Engineer: The target is NADH-quinone oxidoreductase from Thermotogota, possibly a single domain of it.

Target sequence: MSPEDREREFLDDLKEKIKILSAKKRRIYFRVEPENIVEVAGYLFEKGLRLSTISALENYEGFELVYHFSDDGTGKYYCPKVFVPIDDPKVPTIANIIAGAKWIEREIGELFGLTFVKHPSPKPLLLEDNPEIPKTPLRVKRREHE

Starting minibinder: QDDPLDPEEVYAIINQARKKVELLTKKLGGNKEFADKGYALLRQFEKDAKANPVPDHLFGSHHGFKAKLDALAAQ

Folding the sequences together gives this model.
Amino acid sequence: MSPEDREREFLDDLKEKIKILSAKKRRIYFRVEPENIVEVAGYLFEKGLRLSTISALENYEGFELVYHFSDDGTGKYYCPKVFVPIDDPKVPTIANIIAGAKWIEREIGELFGLTFVKHPSPKPLLLEDNPEIPKTPLRVKRREHE
Amino acid sequence: QDDPLDPEEVYAIINQARKKVELLTKKLGGNKEFADKGYALLRQFEKDAKANPVPDHLFGSHHGFKAKLDALAAQ
């Protein structure tokens, strides 16, 4: 199956859940409503795509989340974009179906104040429970009398 | 080969990386050694994020910005 045929298959299968925003040389961005992200992400993962990261950008209306799914065999990225309103900053977790999302969702939640609903490990990540950080973090010098 | 990230995405991932350095610096009590080394890692990440083509390791867990920053914070 050619890269073009594979792309066409994915877009056709998802057509009722996505709206194409832009198609670049190796990246396709598409709008996904928050209630559909688990299904869309699950589809891409089952097709063998790897979740490389999730990015977030805040503005006064809310947060734009971009999920970066890499098709490593073709070098293409499939990037769902999900908008999360500032006054209700909640989005379904995909970490229950894609274990690789677990740590990046905790990080984004902590950095931006987002809630990933039903996240398997929702507590703050940075420094405390990250398995990539040894259990003995840097000692903090306190300036208690400045 | 012409394969850059979209400019809005470059801004988003650099901003996210900066927030992580700032938050970790705060959690480490404003530790100057961490902050200096963390911002050095951030500068390299910014270079990588703007590259054409973008490096495959940009989001890598073992050799990328995240892994190096987390390891630094653990010292």

Analyst: All structures and binding outcomes here are computed estimates, and none has been measured.

Engineer: In the first round, do the binder replacements L28M and D70Q preserve, improve or reduce binding?

Analyst: They reduce predicted binding. Leu28, in binder helix 1, rests against target Leu127, whereas methionine only grazes target Leu138. Gln70, in helix 3, adds little, and binder Ala12 and Leu24 lose hydrophobic contacts. The starting design remains the running best.

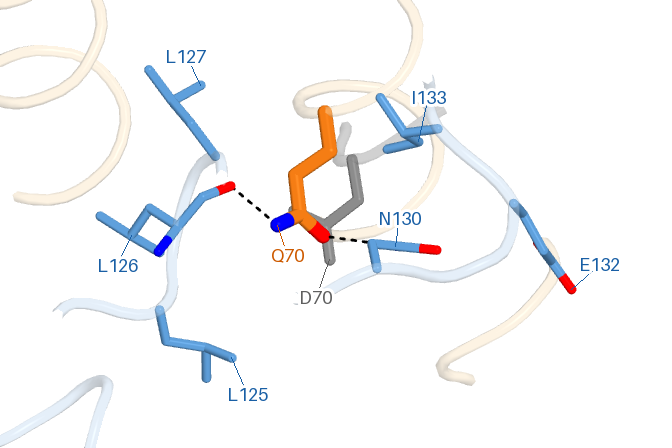
D70Q near target Leu126 and Glu132, with the old side chain gray, the new one orange and target residues blue. In every panel, a dashed line is a polar contact in that particular model; a bond that most other predictions lack is treated as absent in the text.

Engineer: Which binds more tightly, the K19I and F59N variant or the running best?

Analyst: The running best, by prediction. In helix 1, Ile19 finds target leucines but forfeits lysine's salt bridge to target Glu58. In helix 3, small, polar Asn59 loses phenylalanine's contact with target Thr53, and the binder repositions.

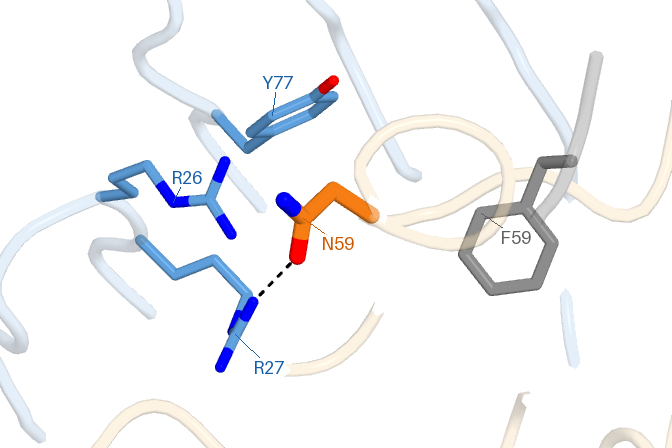
F59N near target Arg26, Arg27 and Tyr77, with the old binder overlaid on the new pose.

Engineer: Are D6L, N31Y and A73M beneficial?

Analyst: No, they are predicted to be very detrimental, and no reliable complex emerges. Leucine cannot keep the salt bridge from binder loop residue Asp6 to target Lys24. That is a plausible cause, since binder Asn31 and Ala73 have no consistent contacts to lose.

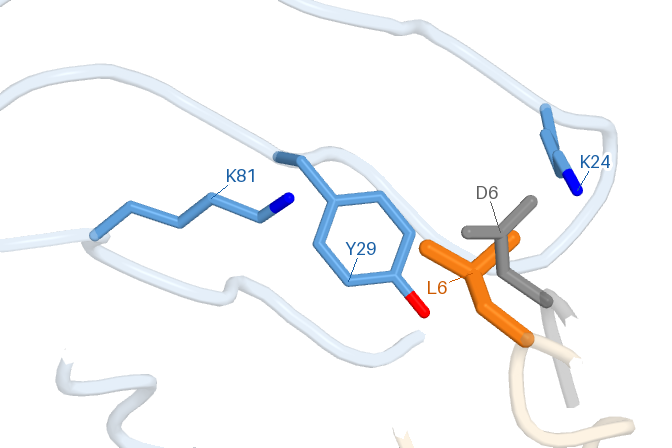
D6L near target Lys24, Tyr29 and Lys81.

Engineer: What happens to binding with A12V and K27I, both in helix 1?

Analyst: It falls sharply in the prediction, leaving the binder's placement uncertain. Isoleucine cannot reproduce Lys27's salt bridge to target Glu110 or its hydrogen bond to the target Leu126 backbone. Valine might also crowd target Leu57, where Ala12 fits.

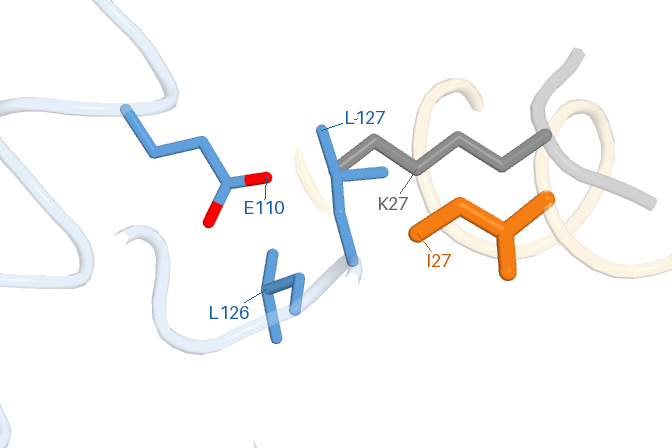
K27I near target Glu110, Leu126 and Leu127.

Engineer: How does a variant with I13F, S61K and K66S compare with the running best?

Analyst: The variant is predicted to bind more tightly and becomes the running best. In helix 1, Ile13 only brushes target Ser55, while the broader phenylalanine covers target strand residues Thr53, Ser55 and His68. In helix 3, Lys61 and Ser66 both reach target Trp103, and Ser66 hydrogen-bonds to target Glu107. The binder also moves, so credit cannot be divided.

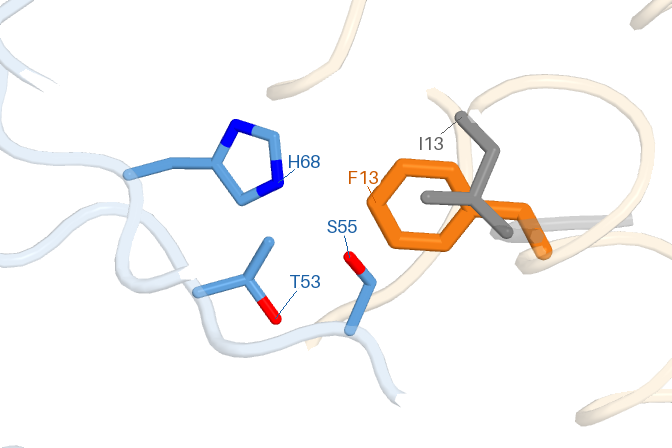
I13F near target Thr53, Ser55 and His68.

Engineer: Do E9K, K19F and K20R in helix 1 help?

Analyst: No, they are expected to hurt badly, and no dependable pose remains. Binder Glu9 now pairs with target Lys81, so reversing its charge may cause repulsion. The other replacements alter residues touching target Phe112 and Glu107, and could contribute.

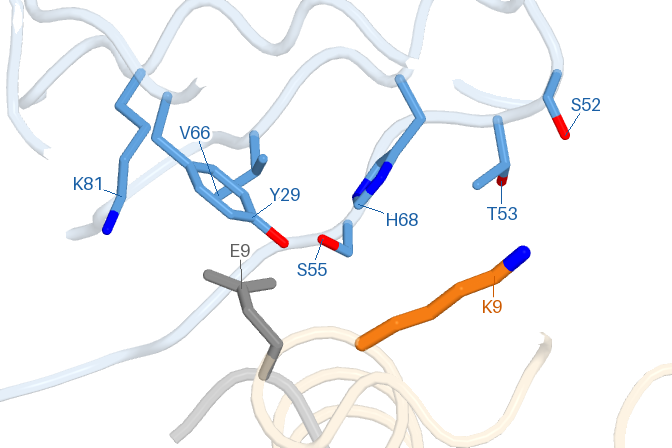
E9K near target Ser55, Val66 and Lys81.

Engineer: Is binding preserved, improved or reduced by D3E and D70Y?

Analyst: It is greatly improved in the model, and both carry forward. Asp70 sits near target Glu107, acid against acid. Tyrosine instead hydrogen-bonds to it and contacts target Glu132 and Ile133. As the binder resettles, Glu3 in its opening loop touches target Lys25 and forms a backbone hydrogen bond with target Arg27. Either replacement could drive the gain.

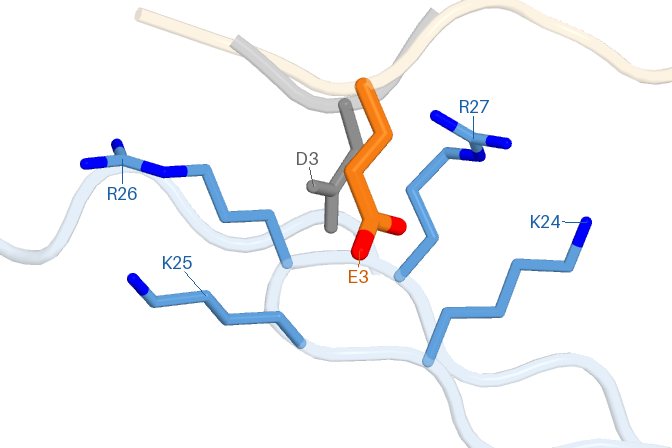
D3E near target Lys25, Arg26 and Arg27, with the old binder overlaid on the new pose.

Engineer: Which is tighter, the running best or its E9V and K20M variant?

Analyst: The prediction favors the running best. Valine loses Glu9's hydrogen bond to target Tyr29. Methionine keeps Lys20's contacts with target Glu107 and Leu111, but cannot form the salt bridge to Glu107. Shape alone seems insufficient here.

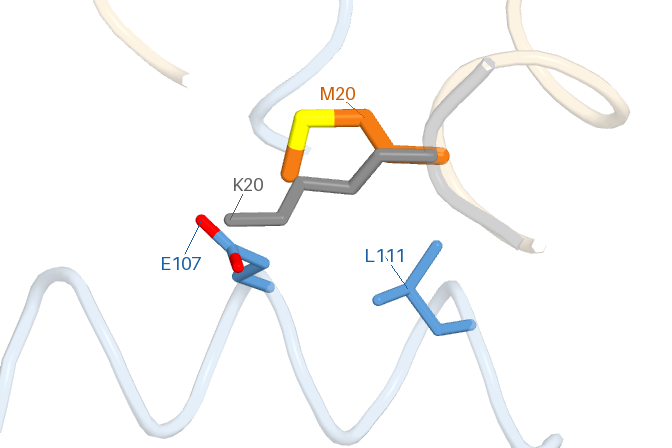
K20M near target Glu107 and Leu111.

Engineer: Can D2Q and P4D, in the opening loop, be considered beneficial?

Analyst: Yes, they are predicted to help, and both join the running best. Gln2 touches target Arg26 more lightly than aspartate does, while Asp4 keeps proline's backbone hydrogen bond to target Arg27. Binder Glu3 gains a hydrogen bond to the Arg26 backbone. A more flexible loop may fit better, but the contacts explain little.

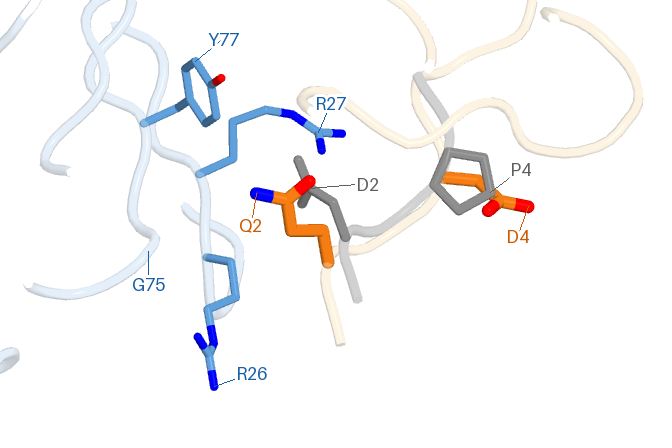
D2Q and P4D near target Arg26, Arg27, Gly75 and Tyr77.

Engineer: How does binding respond to H63L and A74M in helix 3?

Analyst: Modelled binding is reduced. Leucine cannot make His63's hydrogen bond to the target Ser52 backbone, and Met74 offers only a glancing contact with target Ile133. The binder moves, and its Glu9 leaves target Tyr29.

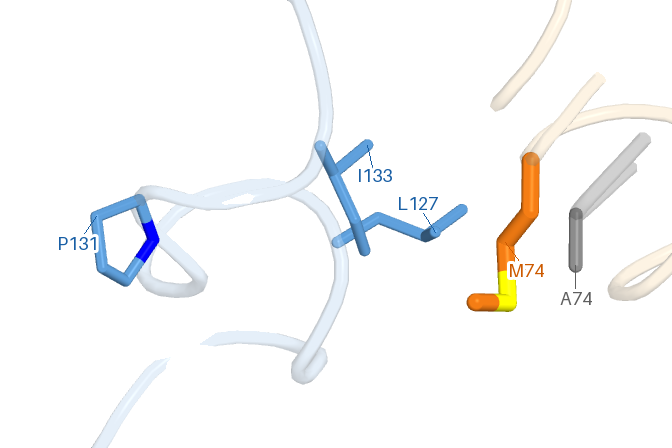
A74M near target Leu127, Pro131 and Ile133.

Engineer: Set L5Q, E9D and K26Q against the running best. Which binds better?

Analyst: The running best, by a wide predicted margin. Gln5 still touches target Arg27, Asp9 still hydrogen-bonds to target Tyr29, and binder position 26 stays uninvolved. However, the binder shifts and its Glu3 loses backbone partners at target Lys25 and Arg26, which may be the cost.

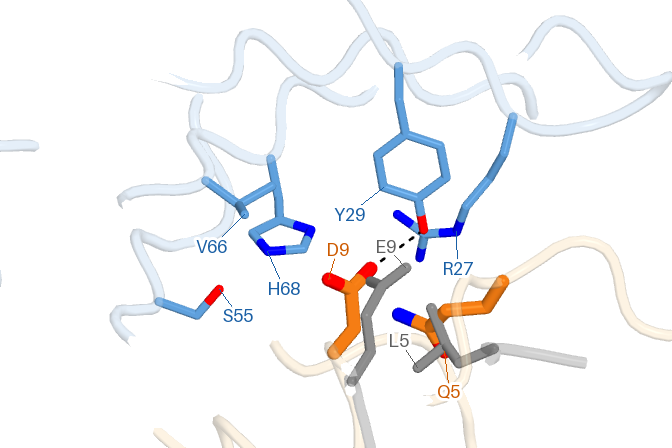
E9D and L5Q near target Arg27, Tyr29 and His68.

Engineer: Are K19W and D56V useful?

Analyst: No, they are strongly detrimental in the prediction. Despite its size, Trp19 makes less contact than lysine with target Leu111 and Phe112, suggesting that the rigid ring fits poorly. In helix 3, valine removes Asp56's hydrogen bond to target Tyr77.

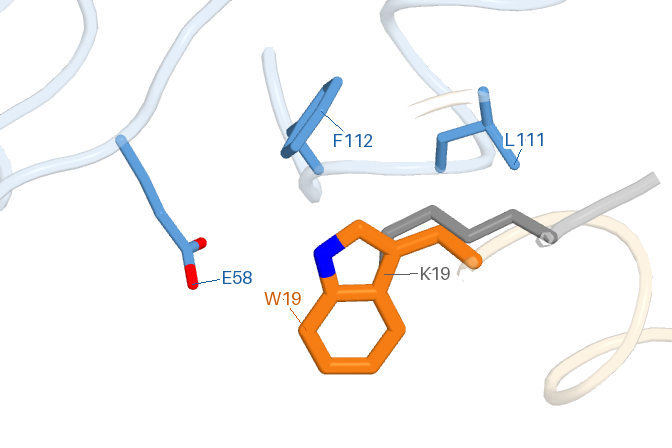
K19W near target Glu58, Leu111 and Phe112.

Engineer: Do E3L, P55L and F59Y preserve, improve or reduce binding?

Analyst: They greatly reduce computed binding. Leu3 loses all of glutamate's contacts with the target's Lys25 to Arg27 stretch, and Leu55 in helix 3 loses proline's contact with target Tyr77. Tyr59 adds a hydrogen bond to target His68, but any benefit is hidden.

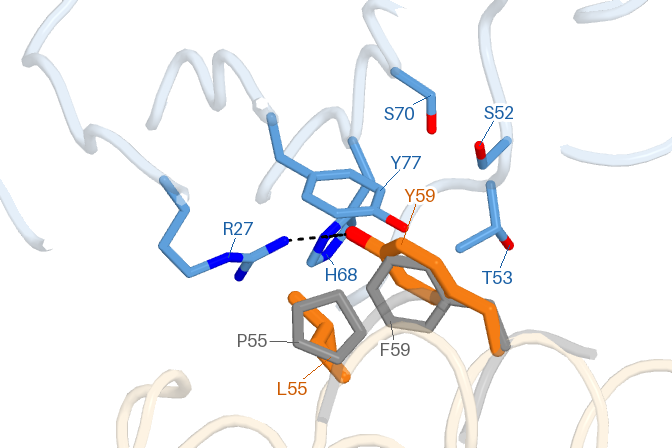
F59Y and P55L near target Arg27, Thr53, His68 and Tyr77.

Engineer: Which holds the target more tightly, the N15K and F59M variant or the running best?

Analyst: The running best is expected to. Lys15 in helix 1 loses asparagine's faint contact with target Phe112. Met59 retains target Thr53, His68 and Tyr77 as partners, though binder Pro55 leaves target Arg27. A flat ring may suit this patch better, but the contacts are inconclusive.

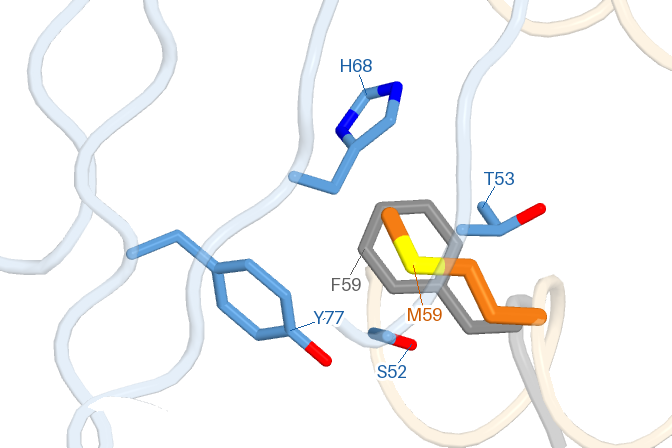
F59M near target Thr53, His68 and Tyr77.

Engineer: Are E3Q and E9R beneficial?

Analyst: No, the predicted penalty is large. Gln3 keeps contact with target Lys25 but loses the loop's hydrogen bonds at that position. Arg9 exchanges target Tyr29 for Ser55, Val66 and His68. Both replacements remove negative charge, which probably matters beside the target's lysines and arginines.

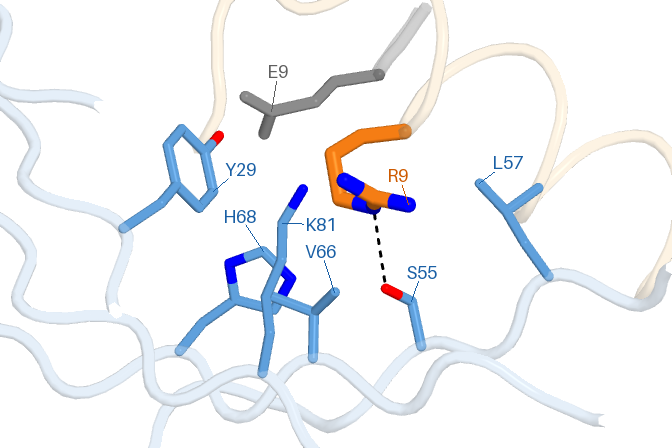
E9R near target Tyr29, Ser55, His68 and Lys81.

Engineer: What do E3D and L5Q do to binding?

Analyst: They reduce it, as modelled. Asp3 keeps the charge but loses Glu3's hydrogen bonds, hinting that length matters too. Gln5 trades leucine's contact with target Arg27 for a backbone hydrogen bond to target Lys24, and binder Asp6 switches its salt bridge from Lys24 to Arg27.

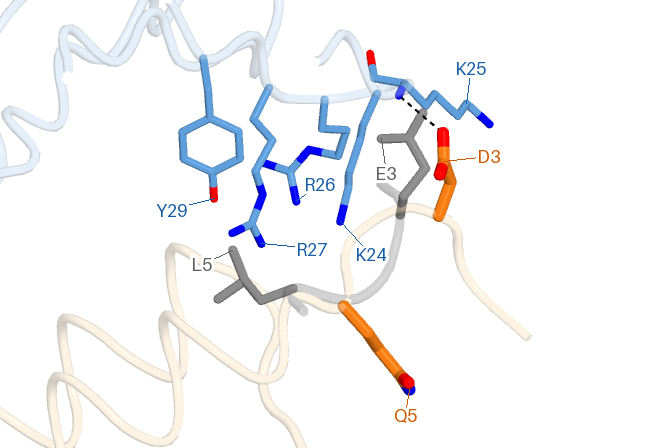
E3D and L5Q near target Lys24, Lys25, Arg26 and Arg27.

Engineer: How do F13Y, L23S and P55A compare with the running best?

Analyst: The running best is predicted to bind far more tightly. Tyr13 adds a hydrogen bond to target His68, but the smaller side chains give up contact. Ser23 in helix 1 hardly reaches target Glu110, which leucine lies against, and Ala55 loses target Arg27.

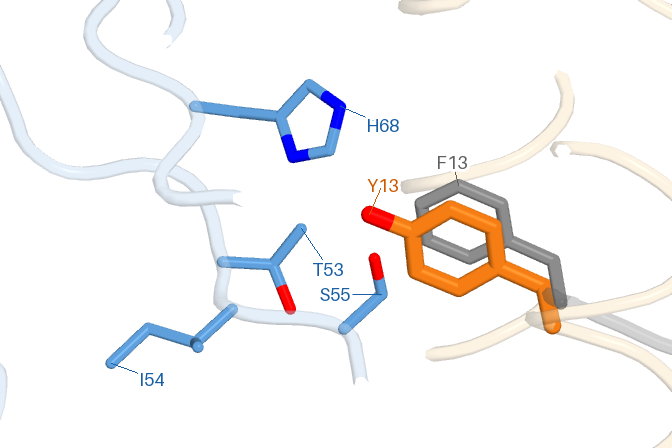
F13Y near target Thr53, Ser55 and His68.

Engineer: Do E3Q, L24E and H63S help the binder engage?

Analyst: No, they are very detrimental in the model. Gln3 loses the hydrogen bonds to target Lys25 and Arg26, and Ser63 loses histidine's bond to target Ser52. Where Leu24 has no stable partner, glutamate brings probable repulsion from target Glu110. The binder also repositions.

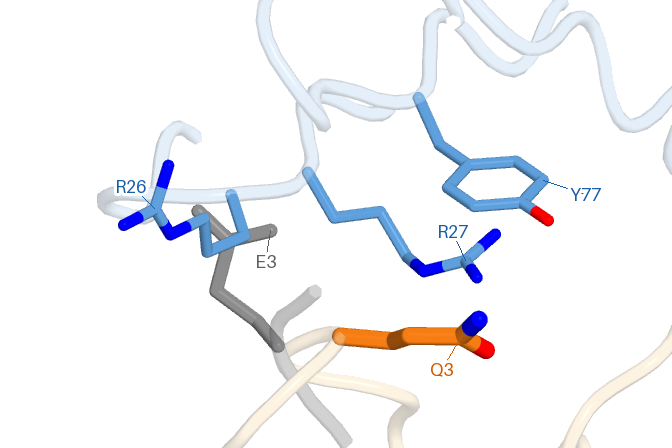
E3Q near target Arg26, Arg27 and Tyr77, with the old binder overlaid on the new pose.

Engineer: Is binding preserved, improved or reduced with L23D, K26Q and P55E?

Analyst: Predicted binding is greatly reduced. Asp23 puts an acid beside target Glu110 in place of leucine's nonpolar contact, a likely cause. Glu55 gains a salt bridge to target Arg27 without rescuing the variant, and Gln26, like lysine, stays out of the interface.

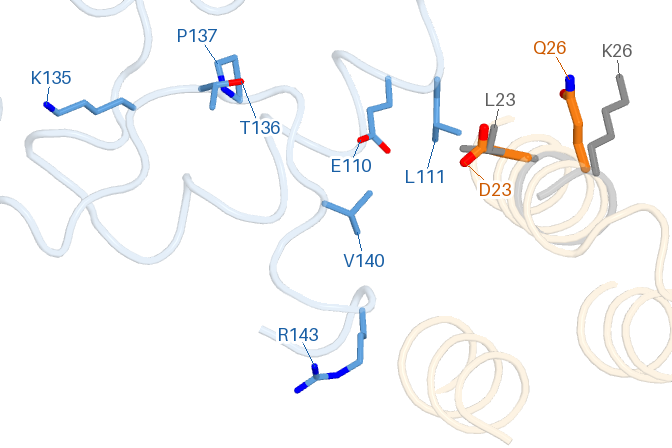
L23D and K26Q near target Glu110, Leu111 and Lys135.

Engineer: Which design is best overall?

Analyst: The one from round nine, carrying D2Q, D3E, P4D, I13F, S61K, K66S and D70Y. It has a confidently modelled interface and is predicted to bind far better than the start.

Final sequence: QQEDLDPEEVYAFINQARKKVELLTKKLGGNKEFADKGYALLRQFEKDAKANPVPDHLFGKHHGFSAKLYALAAQ

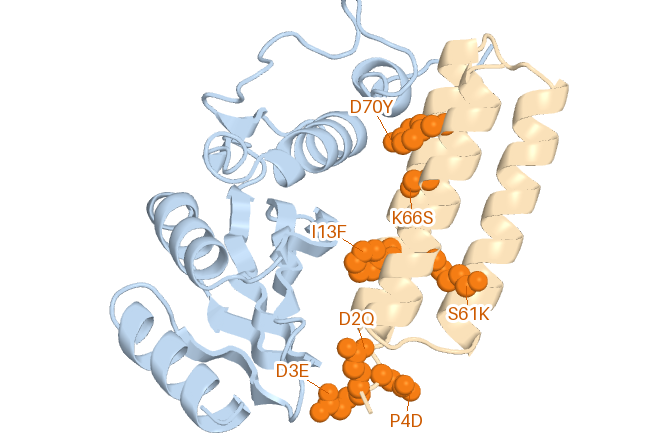
The final complex, with the target pale blue, the binder pale orange and side chains that differ from the start as orange spheres.

Engineer: What does this target want from a binder?

Analyst: The predictions favor an acidic binder loop along target Lys24 to Arg27, with Glu3 and Asp4 making hydrogen bonds, Leu5 supplying nonpolar contact and Asp6 a salt bridge.

Across the target's strands, they favor binder Phe13 and Phe59 as flat rings, small Ala12 beside target Leu57, and Pro55 against target Arg27 and Tyr77. Binder Glu9, Gln16, Asp56 and His63 provide hydrogen bonds.

At the target's acidic helix, they favor binder Lys20 and Tyr70 to engage Glu107, Leu23 against Glu110, and flexible Lys19 over Leu111 and Phe112.

They disfavor acids at binder positions 23 and 24, positive charge at 9, large rings at 19, and trading polar partners for hydrophobic bulk. Every round combines replacements, so each single-position preference remains an inference.